# Editing an antibody Fv against ribosomal protein bL17

## The starting design

The starting design is an antibody Fv modelled against a strand surface and adjoining loop of large ribosomal subunit protein bL17 from Polynucleobacter asymbioticus. All structures and binding effects here are inferred by computation, not observed.

Target: MRHGNGLRKLNRTSSHRLAMLRNMSNSLLEHEVIKTTLPKAKELRMVVEPLITLGKKDNLANRRLAFNRTRDRDIVTKLFTELGPRYATRPGGYLRILKFGFRHGDNAPMALVELVDRPEVEETAVVAE

Starting design: VH: QVQLQESGPGLVKPSETLSLTCTVSGFPLTRHSLHWVRQAPGKGLEWLGVIINGIIDIYNTPFTSRLTISVDTSKNQFSLKLSSVTAADTAVYYCARSGDRALKHWGQGTLVTVSS VL: EIVLTQSPDFQSVTPKEKVTITCRASQSLSIYLHWYQQKPDQSPKLLIKHISTLESGIPSRFSGSGSGTDFTLTINSLEAEDAATYYCQQAQDVPFTFGQGTKLEIK

Co-folded model of the target and the binder:
């Protein structure tokens, strides 16, 4: 009981931290760049890179797993239709972390997290927007 | 076609605020990284800062207290304001768009002279 | 801040010769090292991104190489229109920084 309670408290704290990381990962997958603290950026990489790897093979099982982790249908669609194909030939390392100083006030180390090799939007003459 | 064009006054008095605008076309501001770079006459290139997706601004360290980069999406513009200018701020100012942190698309540049 | 030191600062060169420009970084870089060309009274032009990837529309006589702290831009057979100032640039960390430039002139 004592050992189980201690682990369950750490698991509950880990679950709250994982929920925060899920929200940040969905923001990163949607916008492809976010600003956060350096420690959070490193944790975010560990969550997001496996999701992008998962998106490389589009099947029902993988879509269900991605939804369970992201809880966002639009993010799952982007993972399998855009991001997975974009990085299909890349073995890993889909994120880069850019350090850029310290937050005023508490002096927290800050970082920019972005997807690598983001396509440039080339404005060719196309029908619809 | 991606285009960027700087505009603003060519002469600014010392201690005043330098204000420039970059008008863009052929792409949505809110999906790109947009930079200001300057070059003093006869000198090299100096990166000033970036605004990313219209919301995340990052500045070169010496400029963090004087420089503001902002967007106006309704006008397809992003702008630079540099306060408390001196003669050392005399330069050609470029706006540019990056992809994967490389500056592929550049404006023509506009010379700003800081002089009494 | 990552300092980039180019060599040489200036070189007078004959057409058809091979030209090598070096860029040394004060810290190891991964892939975010780029090369730009700037002709007089013009904006900089991206030649090579990510150490060695040639930009579309750039002649194949240009190439880039290197790793760690040492990087090289090569022009295999110089042409008259290559007279310009060349800059390396790192985007590994903020602030983004440029080398001091290498000016090439035609003899």
């Amino acid at each position: 009981m004592r050992h189980g309670n201690g682990l369950r408290k750490l698991n509950r704290t880990s679950s709250h931290r994982l929920a925060m990381l899920r929200n940040m990962s969905n923001s990163l997958l949607e916008h492809e760049v976010i600003k956060t603290t350096l420690p959070k950026a490193k944790e975010l990489r560990m969550v997001v890179e496996p999701l992008i790897t998962l998106g490389k093979k589009d099947n029902l099982a993988n879509r269900r797993l991605a939804f369970n982790r992201t809880r966002d249908r639009d993010i799952v669609t982007k993972l399998f239709t855009e991001l997975g194909p974009r990085y299909a030939t890349r073995p890993g390392g889909y994120l880069r972390i850019l350090k850029f100083g310290f937050r005023h006030g508490d002096n927290a180390p800050m970082a920019l997290v972005e997807l690598v090799d983001r396509p440039e939007v080339e404005e060719t003459a196309v029908v619809a927007e | 076609q991606v285009q960027l064009q700087e505009s603003g006054p060519g002469l600014v008095k010392p201690s005043e605020t330098l204000s420039l605008t970059c008008t863009v076309s052929g792409f949505p501001l809110t999906r790109h990284s947009l930079h200001w770079v300057r070059q003093a006459p006869g000198k090299g290139l100096e990166w000033l800062g970036v605004i990313i997706n219209g919301i995340i601004d990052i500045y070169n360290t010496p400029f963090t207290s004087r420089l503001t980069i902002s967007v106006d999406t309704s006008k397809n513009q992003f702008s630079l304001k540099l306060s408390s200018v001196t003669a050392a701020d005399t330069a050609v100012y470029y706006c540019a768009r990056s992809g994967d942190r490389a500056l592929k698309h550049w404006g023509q540049g506009t010379l700003v002279t800081v002089s009494s | 801040e990552i300092v980039l030191t180019q060599s040489p600062d200036f070189q007078s060169v004959t057409p058809k010769e091979k030209v090598t420009i070096t860029c040394r970084a004060s810290q190891s870089l991964s892939i975010y090292l780029h090369w730009y060309q700037q002709k007089p009274d013009q904006s900089p032009k991206l030649l090579i991104k990510h150490i060695s990837t040639l930009e579309s529309g750039i002649p194949s006589r240009f190439s880039g190489s290197g790793s760690g702290t040492d990087f090289t831009l090569t022009i295999n057979s110089l042409e008259a229109e290559d007279a310009a100032t060349y800059y390396c640039q790192q985007a590994q960390d903020v602030p983004f920084t440029f080398g001091q430039g290498t000016k090439l002139e035609i003899k």

Numbering is sequential along each chain. Heavy-chain Ile52, Ile56 and Ile58 together cover target Val33, Ile34, Lys35, Phe100 and Leu112, while light-chain Val94 and Phe96 rest on target Leu98. Heavy-chain Arg101 and Arg97 form salt bridges with target Glu114 and Glu120, respectively.

Each round is compared with the reference, the best design so far.

## Round 1: heavy-chain I52W, light-chain H50R and Q92W

Heavy-chain I52W with light-chain H50R and Q92W underperforms in silico. In the reference, heavy-chain Ile52 lies against target Val33 and Leu112, light-chain Gln92 grazes target Leu98, and light-chain His50 has no stable contact. The variant cannot be placed reliably, so the cause is unresolved, and the edits are dropped.

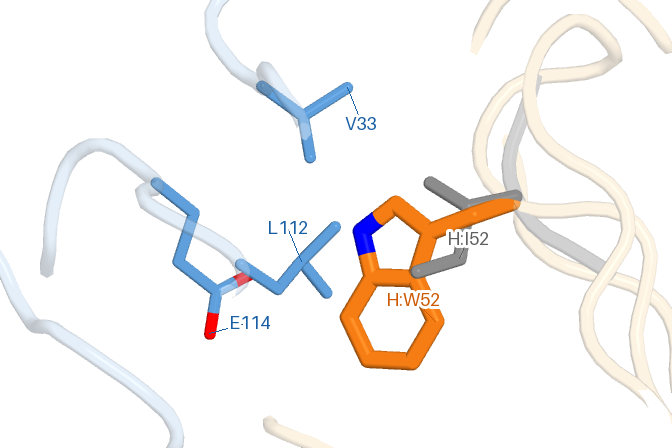
Heavy-chain I52W near target Val33, Leu112 and Glu114, with the old side chain gray, the new one orange and target residues blue. These views use one predicted model apiece and draw its polar contacts as dashes; the text goes by what most predictions agree on, which may be fewer bonds.

## Round 2: heavy-chain G99K, light-chain A91Y

For heavy-chain G99K with light-chain A91Y, the predicted effect is negative. The original glycine and alanine only brush target Glu120 and Leu98, respectively. Both edits add bulk, but without a dependable model neither can be blamed, and neither is kept.

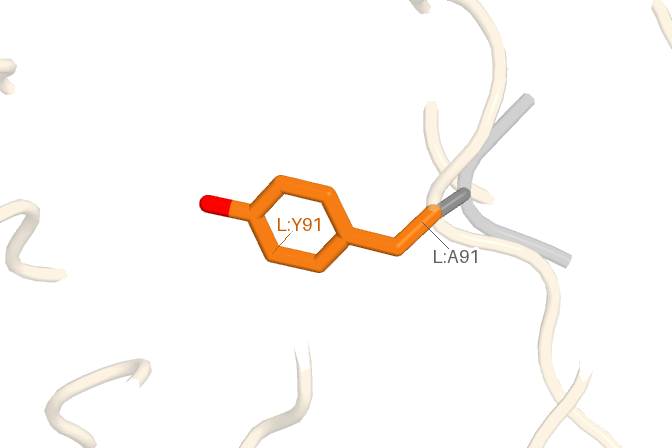
Light-chain A91Y, with the old binder overlaid on the new pose and no target residue near enough to draw.

## Round 3: heavy-chain D100Q

Heavy-chain D100Q underperforms in silico and is discarded. The original aspartate sits near target Asp117, so a neutral amide might be expected to ease repulsion. Instead the placement becomes uncertain, suggesting that the acid contributes something this contact does not reveal.

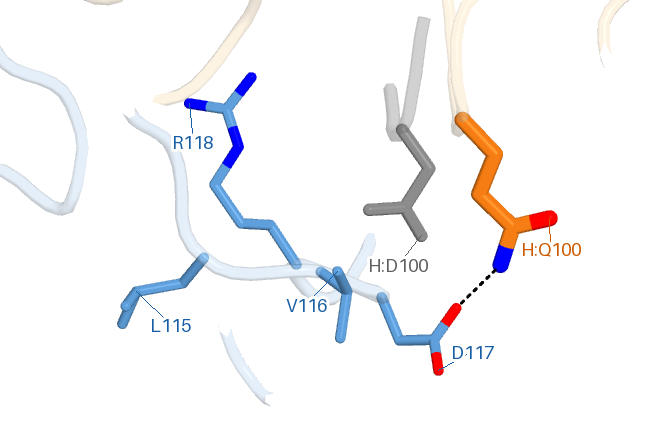
Heavy-chain D100Q beside target Leu115 through Arg118.

## Round 4: heavy-chain H105Y, light-chain A91Y

Pairing heavy-chain H105Y with light-chain A91Y has a negative predicted effect, so the reference stands. The histidine has no lasting contact, the alanine skims target Leu98, and the variant's arrangement is unclear. A91Y now appears in two weaker variants, hinting that tyrosine fits poorly, though it is not tested alone.

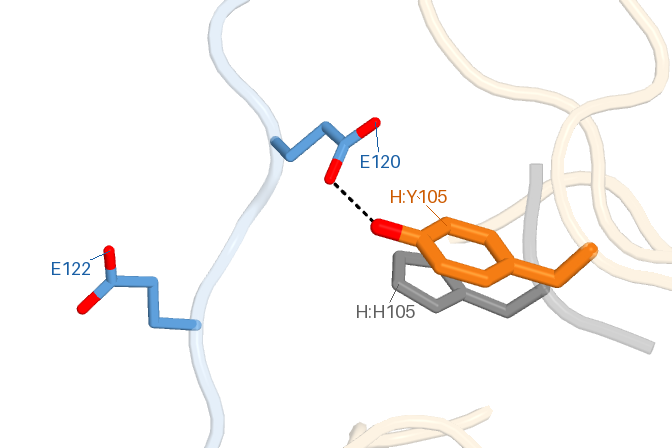
Heavy-chain H105Y with target Glu120 and Glu122.

## Round 5: heavy-chain I52W, G99H and R101K

Together, heavy-chain I52W, G99H and R101K roughly match the reference in silico and are not retained. Trp52 keeps the packing against target Val33 and Leu112 and adds a hydrogen bond to Glu114. Heavy-chain His99 bonds to the backbone of target Arg118.

Heavy-chain Lys101 preserves the salt bridge to target Glu114 but approaches the similarly charged Arg96, and heavy-chain Ile56 and Ile58 lose some packing. These gains and losses may cancel.

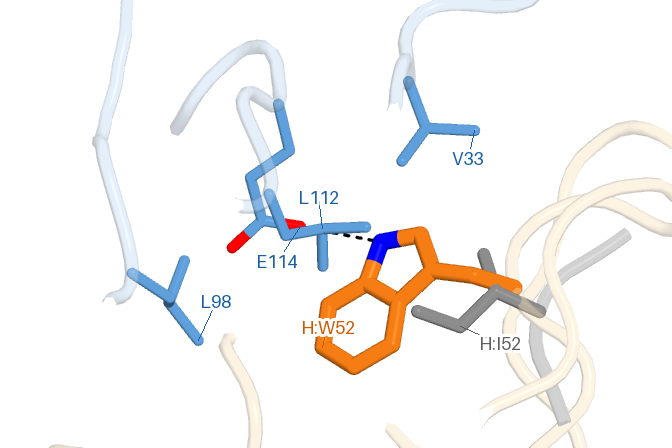
Heavy-chain I52W among target Val33, Leu98, Leu112 and Glu114.

## Round 6: heavy-chain D100E

The predicted effect of heavy-chain D100E is neutral, and aspartate stays. The longer acid remains near target Asp117 but also reaches Arg96 to form a salt bridge. Elsewhere, heavy-chain Arg97 loses its bridge to target Glu120, possibly offsetting the gain.

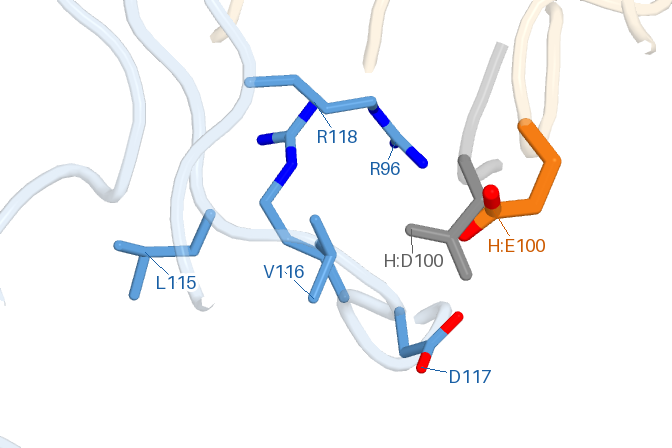
Heavy-chain D100E with target Arg96 and Leu115 through Arg118.

## Round 7: heavy-chain H32Y, light-chain H50Y

Heavy-chain H32Y with light-chain H50Y makes little predicted difference and is set aside. Where heavy-chain His32 rests on target Val121, tyrosine hydrogen-bonds to the backbone of Pro119, Glu120 and Val121. Light-chain position 50 stays unengaged. Bonds to an exposed loop compete with water, which may limit their value.

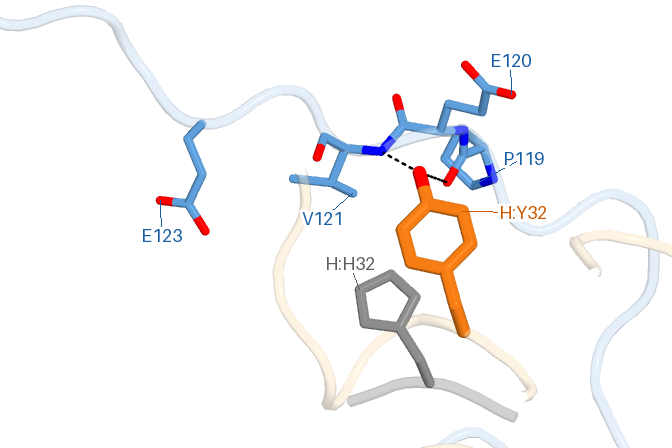
Heavy-chain H32Y alongside target Pro119, Glu120, Val121 and Glu123.

## Round 8: heavy-chain D100K

With heavy-chain D100K, the design underperforms in silico, and the reference holds. Lysine could in principle attract target Asp117, the aspartate's neighbour, but no trustworthy placement emerges. Since glutamate is tolerated while glutamine and lysine are not, this position seems to prefer negative charge, perhaps because target Arg96 is within reach.

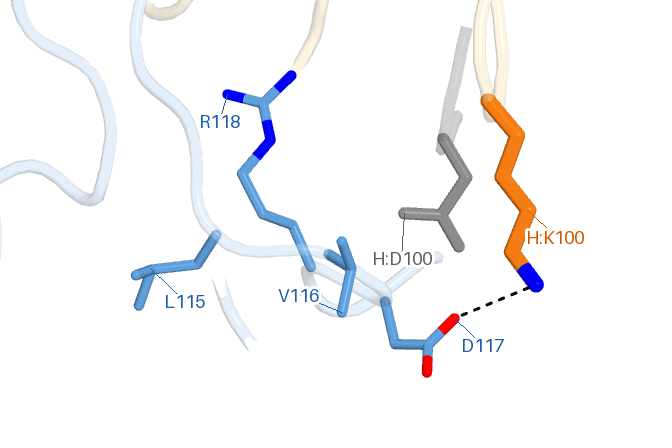
Heavy-chain D100K beside target Leu115 through Arg118.

## Round 9: heavy-chain I52T and R101Y, light-chain A91S

Heavy-chain I52T and R101Y with light-chain A91S outperform the reference in silico, and all three carry forward. Heavy-chain Tyr101 keeps arginine's contact with target Leu98 and trades the Glu114 salt bridge for packing and a hydrogen bond. A ring tipped with a hydroxyl plausibly suits this border between nonpolar and charged surface.

Light-chain Ser91 gains a backbone hydrogen bond to target Arg96. The smaller heavy-chain Thr52 holds target Val33 but releases Leu112. No single edit can take the credit.

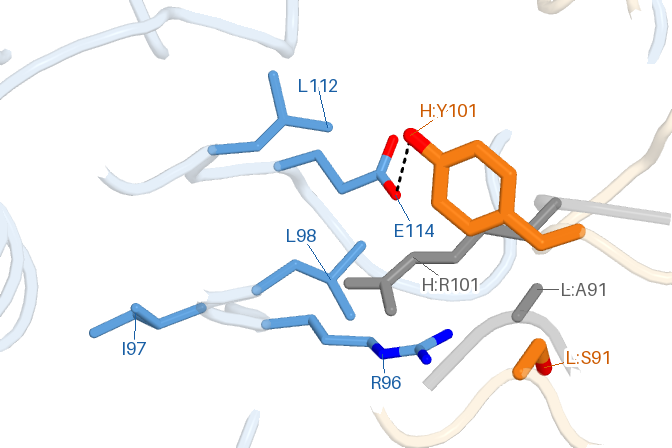
Heavy-chain R101Y and light-chain A91S near target Arg96, Leu98 and Glu114.

## Round 10: light-chain V94F

The predicted effect of light-chain V94F is positive, giving a new reference. In the preceding reference, valine packs only against target Phe100. Phenylalanine spans target Leu98, Lys99, Phe100 and Leu112, and its backbone bonds to that of Lys99. Neighbouring light-chain Asp93 also engages target Lys99. The larger ring probably covers this hydrophobic patch more fully and steadies the binder's loop against the strand.

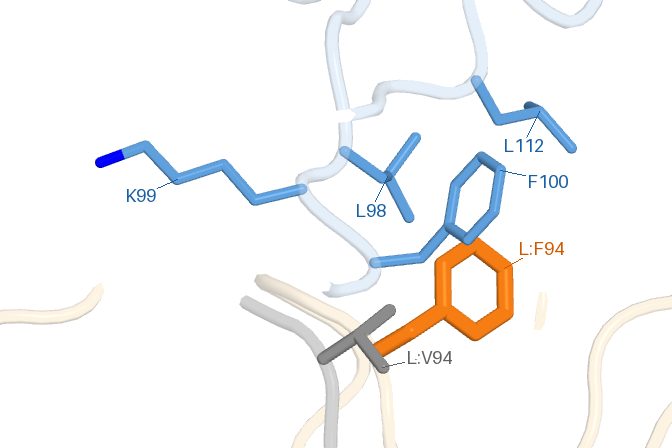
Light-chain V94F with target Leu98, Lys99, Phe100 and Leu112.

## Round 11: light-chain Y32W

Light-chain Y32W leaves the prediction essentially unchanged, so tyrosine remains. Either ring lies against target Arg96. With tryptophan, that arginine gains a hydrogen bond from the backbone of heavy-chain Asp100 and loses one from light-chain Ser91, apparently an even exchange.

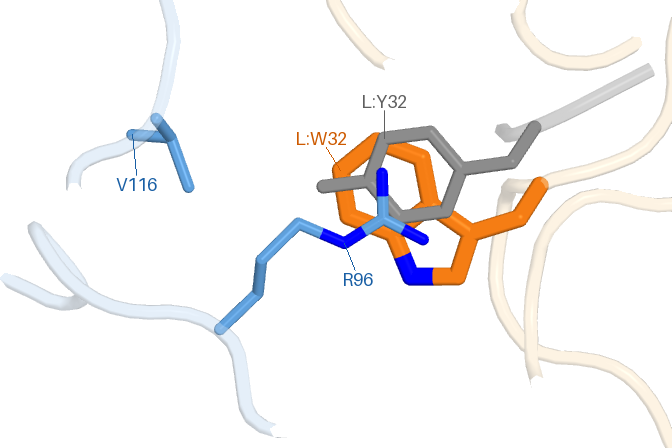
Light-chain Y32W near target Arg96 and Val116.

## Round 12: heavy-chain I55R and I56V

Heavy-chain I55R with I56V slightly outperforms the reference in silico and replaces it. Ile55 has no steady partner, whereas arginine lies along target His31 and hydrogen-bonds to it. Heavy-chain Val56 retains contact with target Val33, Ile34 and Lys35 and adds Leu112. Arginine's reach and polar tip may explain the small gain, but the edits are not separated.

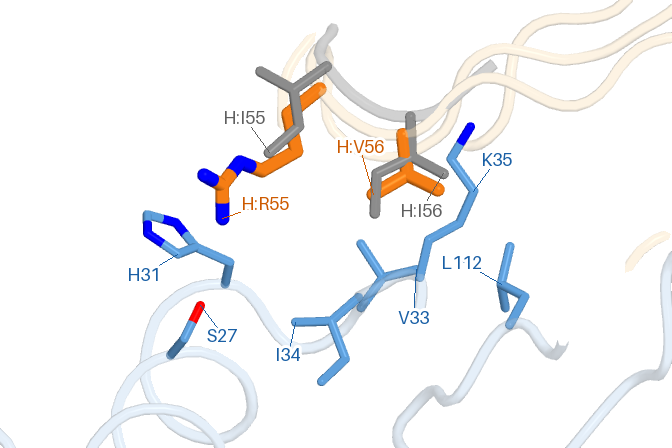
Heavy-chain I55R and I56V around target His31, Val33, Ile34, Lys35 and Leu112.

## Round 13: heavy-chain R31M and H32I

For heavy-chain R31M with H32I, the predicted effect is neutral, and neither is adopted. Both original residues touch target Val121, while methionine merely grazes Pro119 and isoleucine has no regular contact. Relief of repulsion between heavy-chain Arg31 and target Arg86 may compensate, as may new bonds from the heavy-chain N-terminus to target Glu122.

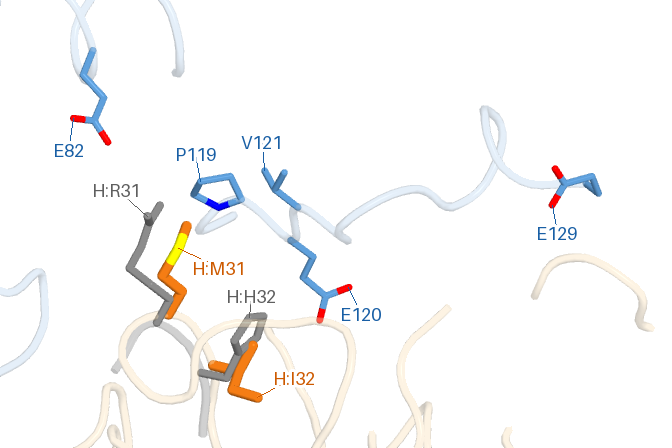
Heavy-chain R31M and H32I with target Glu82, Pro119, Glu120 and Val121.

## Round 14: heavy-chain P28S and G99S

Heavy-chain P28S and G99S finish about level with the reference in silico and are left out. Ser28 largely gives up proline's contact with target Val121. Heavy-chain Ser99 hydrogen-bonds to target Glu120, where glycine only brushes Arg118. Contacts along this target loop again look interchangeable.

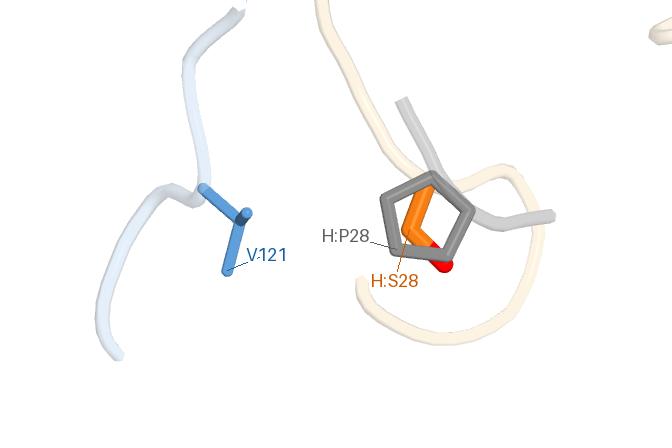
Heavy-chain P28S beside target Val121.

## Round 15: heavy-chain I58V

Heavy-chain I58V has no appreciable predicted effect, and isoleucine stays. Isoleucine touches target Lys35, Phe100 and Leu112, while the shorter valine keeps only Phe100. The contacts do not clearly explain why this loss is tolerated.

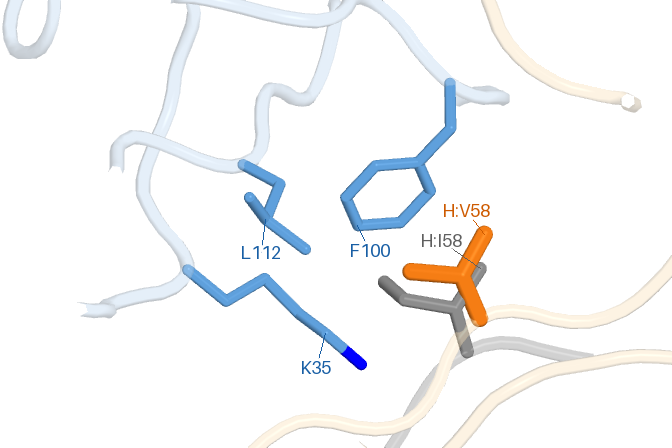
Heavy-chain I58V with target Lys35, Phe100 and Leu112.

## The final design

The best design is the round 12 reference, which far outperforms the start in silico. It carries heavy-chain I52T, I55R, I56V and R101Y with light-chain A91S and V94F, and its interface is predicted with confidence.

Final design: VH: QVQLQESGPGLVKPSETLSLTCTVSGFPLTRHSLHWVRQAPGKGLEWLGVITNGRVDIYNTPFTSRLTISVDTSKNQFSLKLSSVTAADTAVYYCARSGDYALKHWGQGTLVTVSS VL: EIVLTQSPDFQSVTPKEKVTITCRASQSLSIYLHWYQQKPDQSPKLLIKHISTLESGIPSRFSGSGSGTDFTLTINSLEAEDAATYYCQQSQDFPFTFGQGTKLEIK

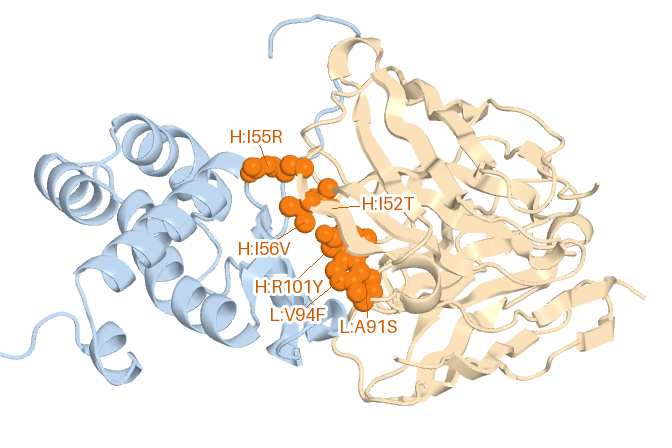
The final complex, with the target pale blue, the binder pale orange and side chains that differ from the start as orange spheres.

## What this target wants

The predictions favor covering target Leu98, Phe100 and Leu112 with nonpolar side chains, most clearly phenylalanine at light-chain 94, supported by light-chain Phe96 and an aliphatic residue at heavy-chain 58. As a group, they favor tyrosine at heavy-chain 101, facing target Glu114, and small hydroxyl residues at heavy-chain 52 and light-chain 91. Heavy-chain Arg55 with Val56 adds a slight predicted benefit along target His31 to Lys35.

The predictions argue against removing the acid at heavy-chain 100 and, less firmly, against tyrosine at light-chain 91. Variants that add hydrogen bonds to the target loop around Glu120 show no net predicted gain, so the strand surface appears the more rewarding place to improve the fit.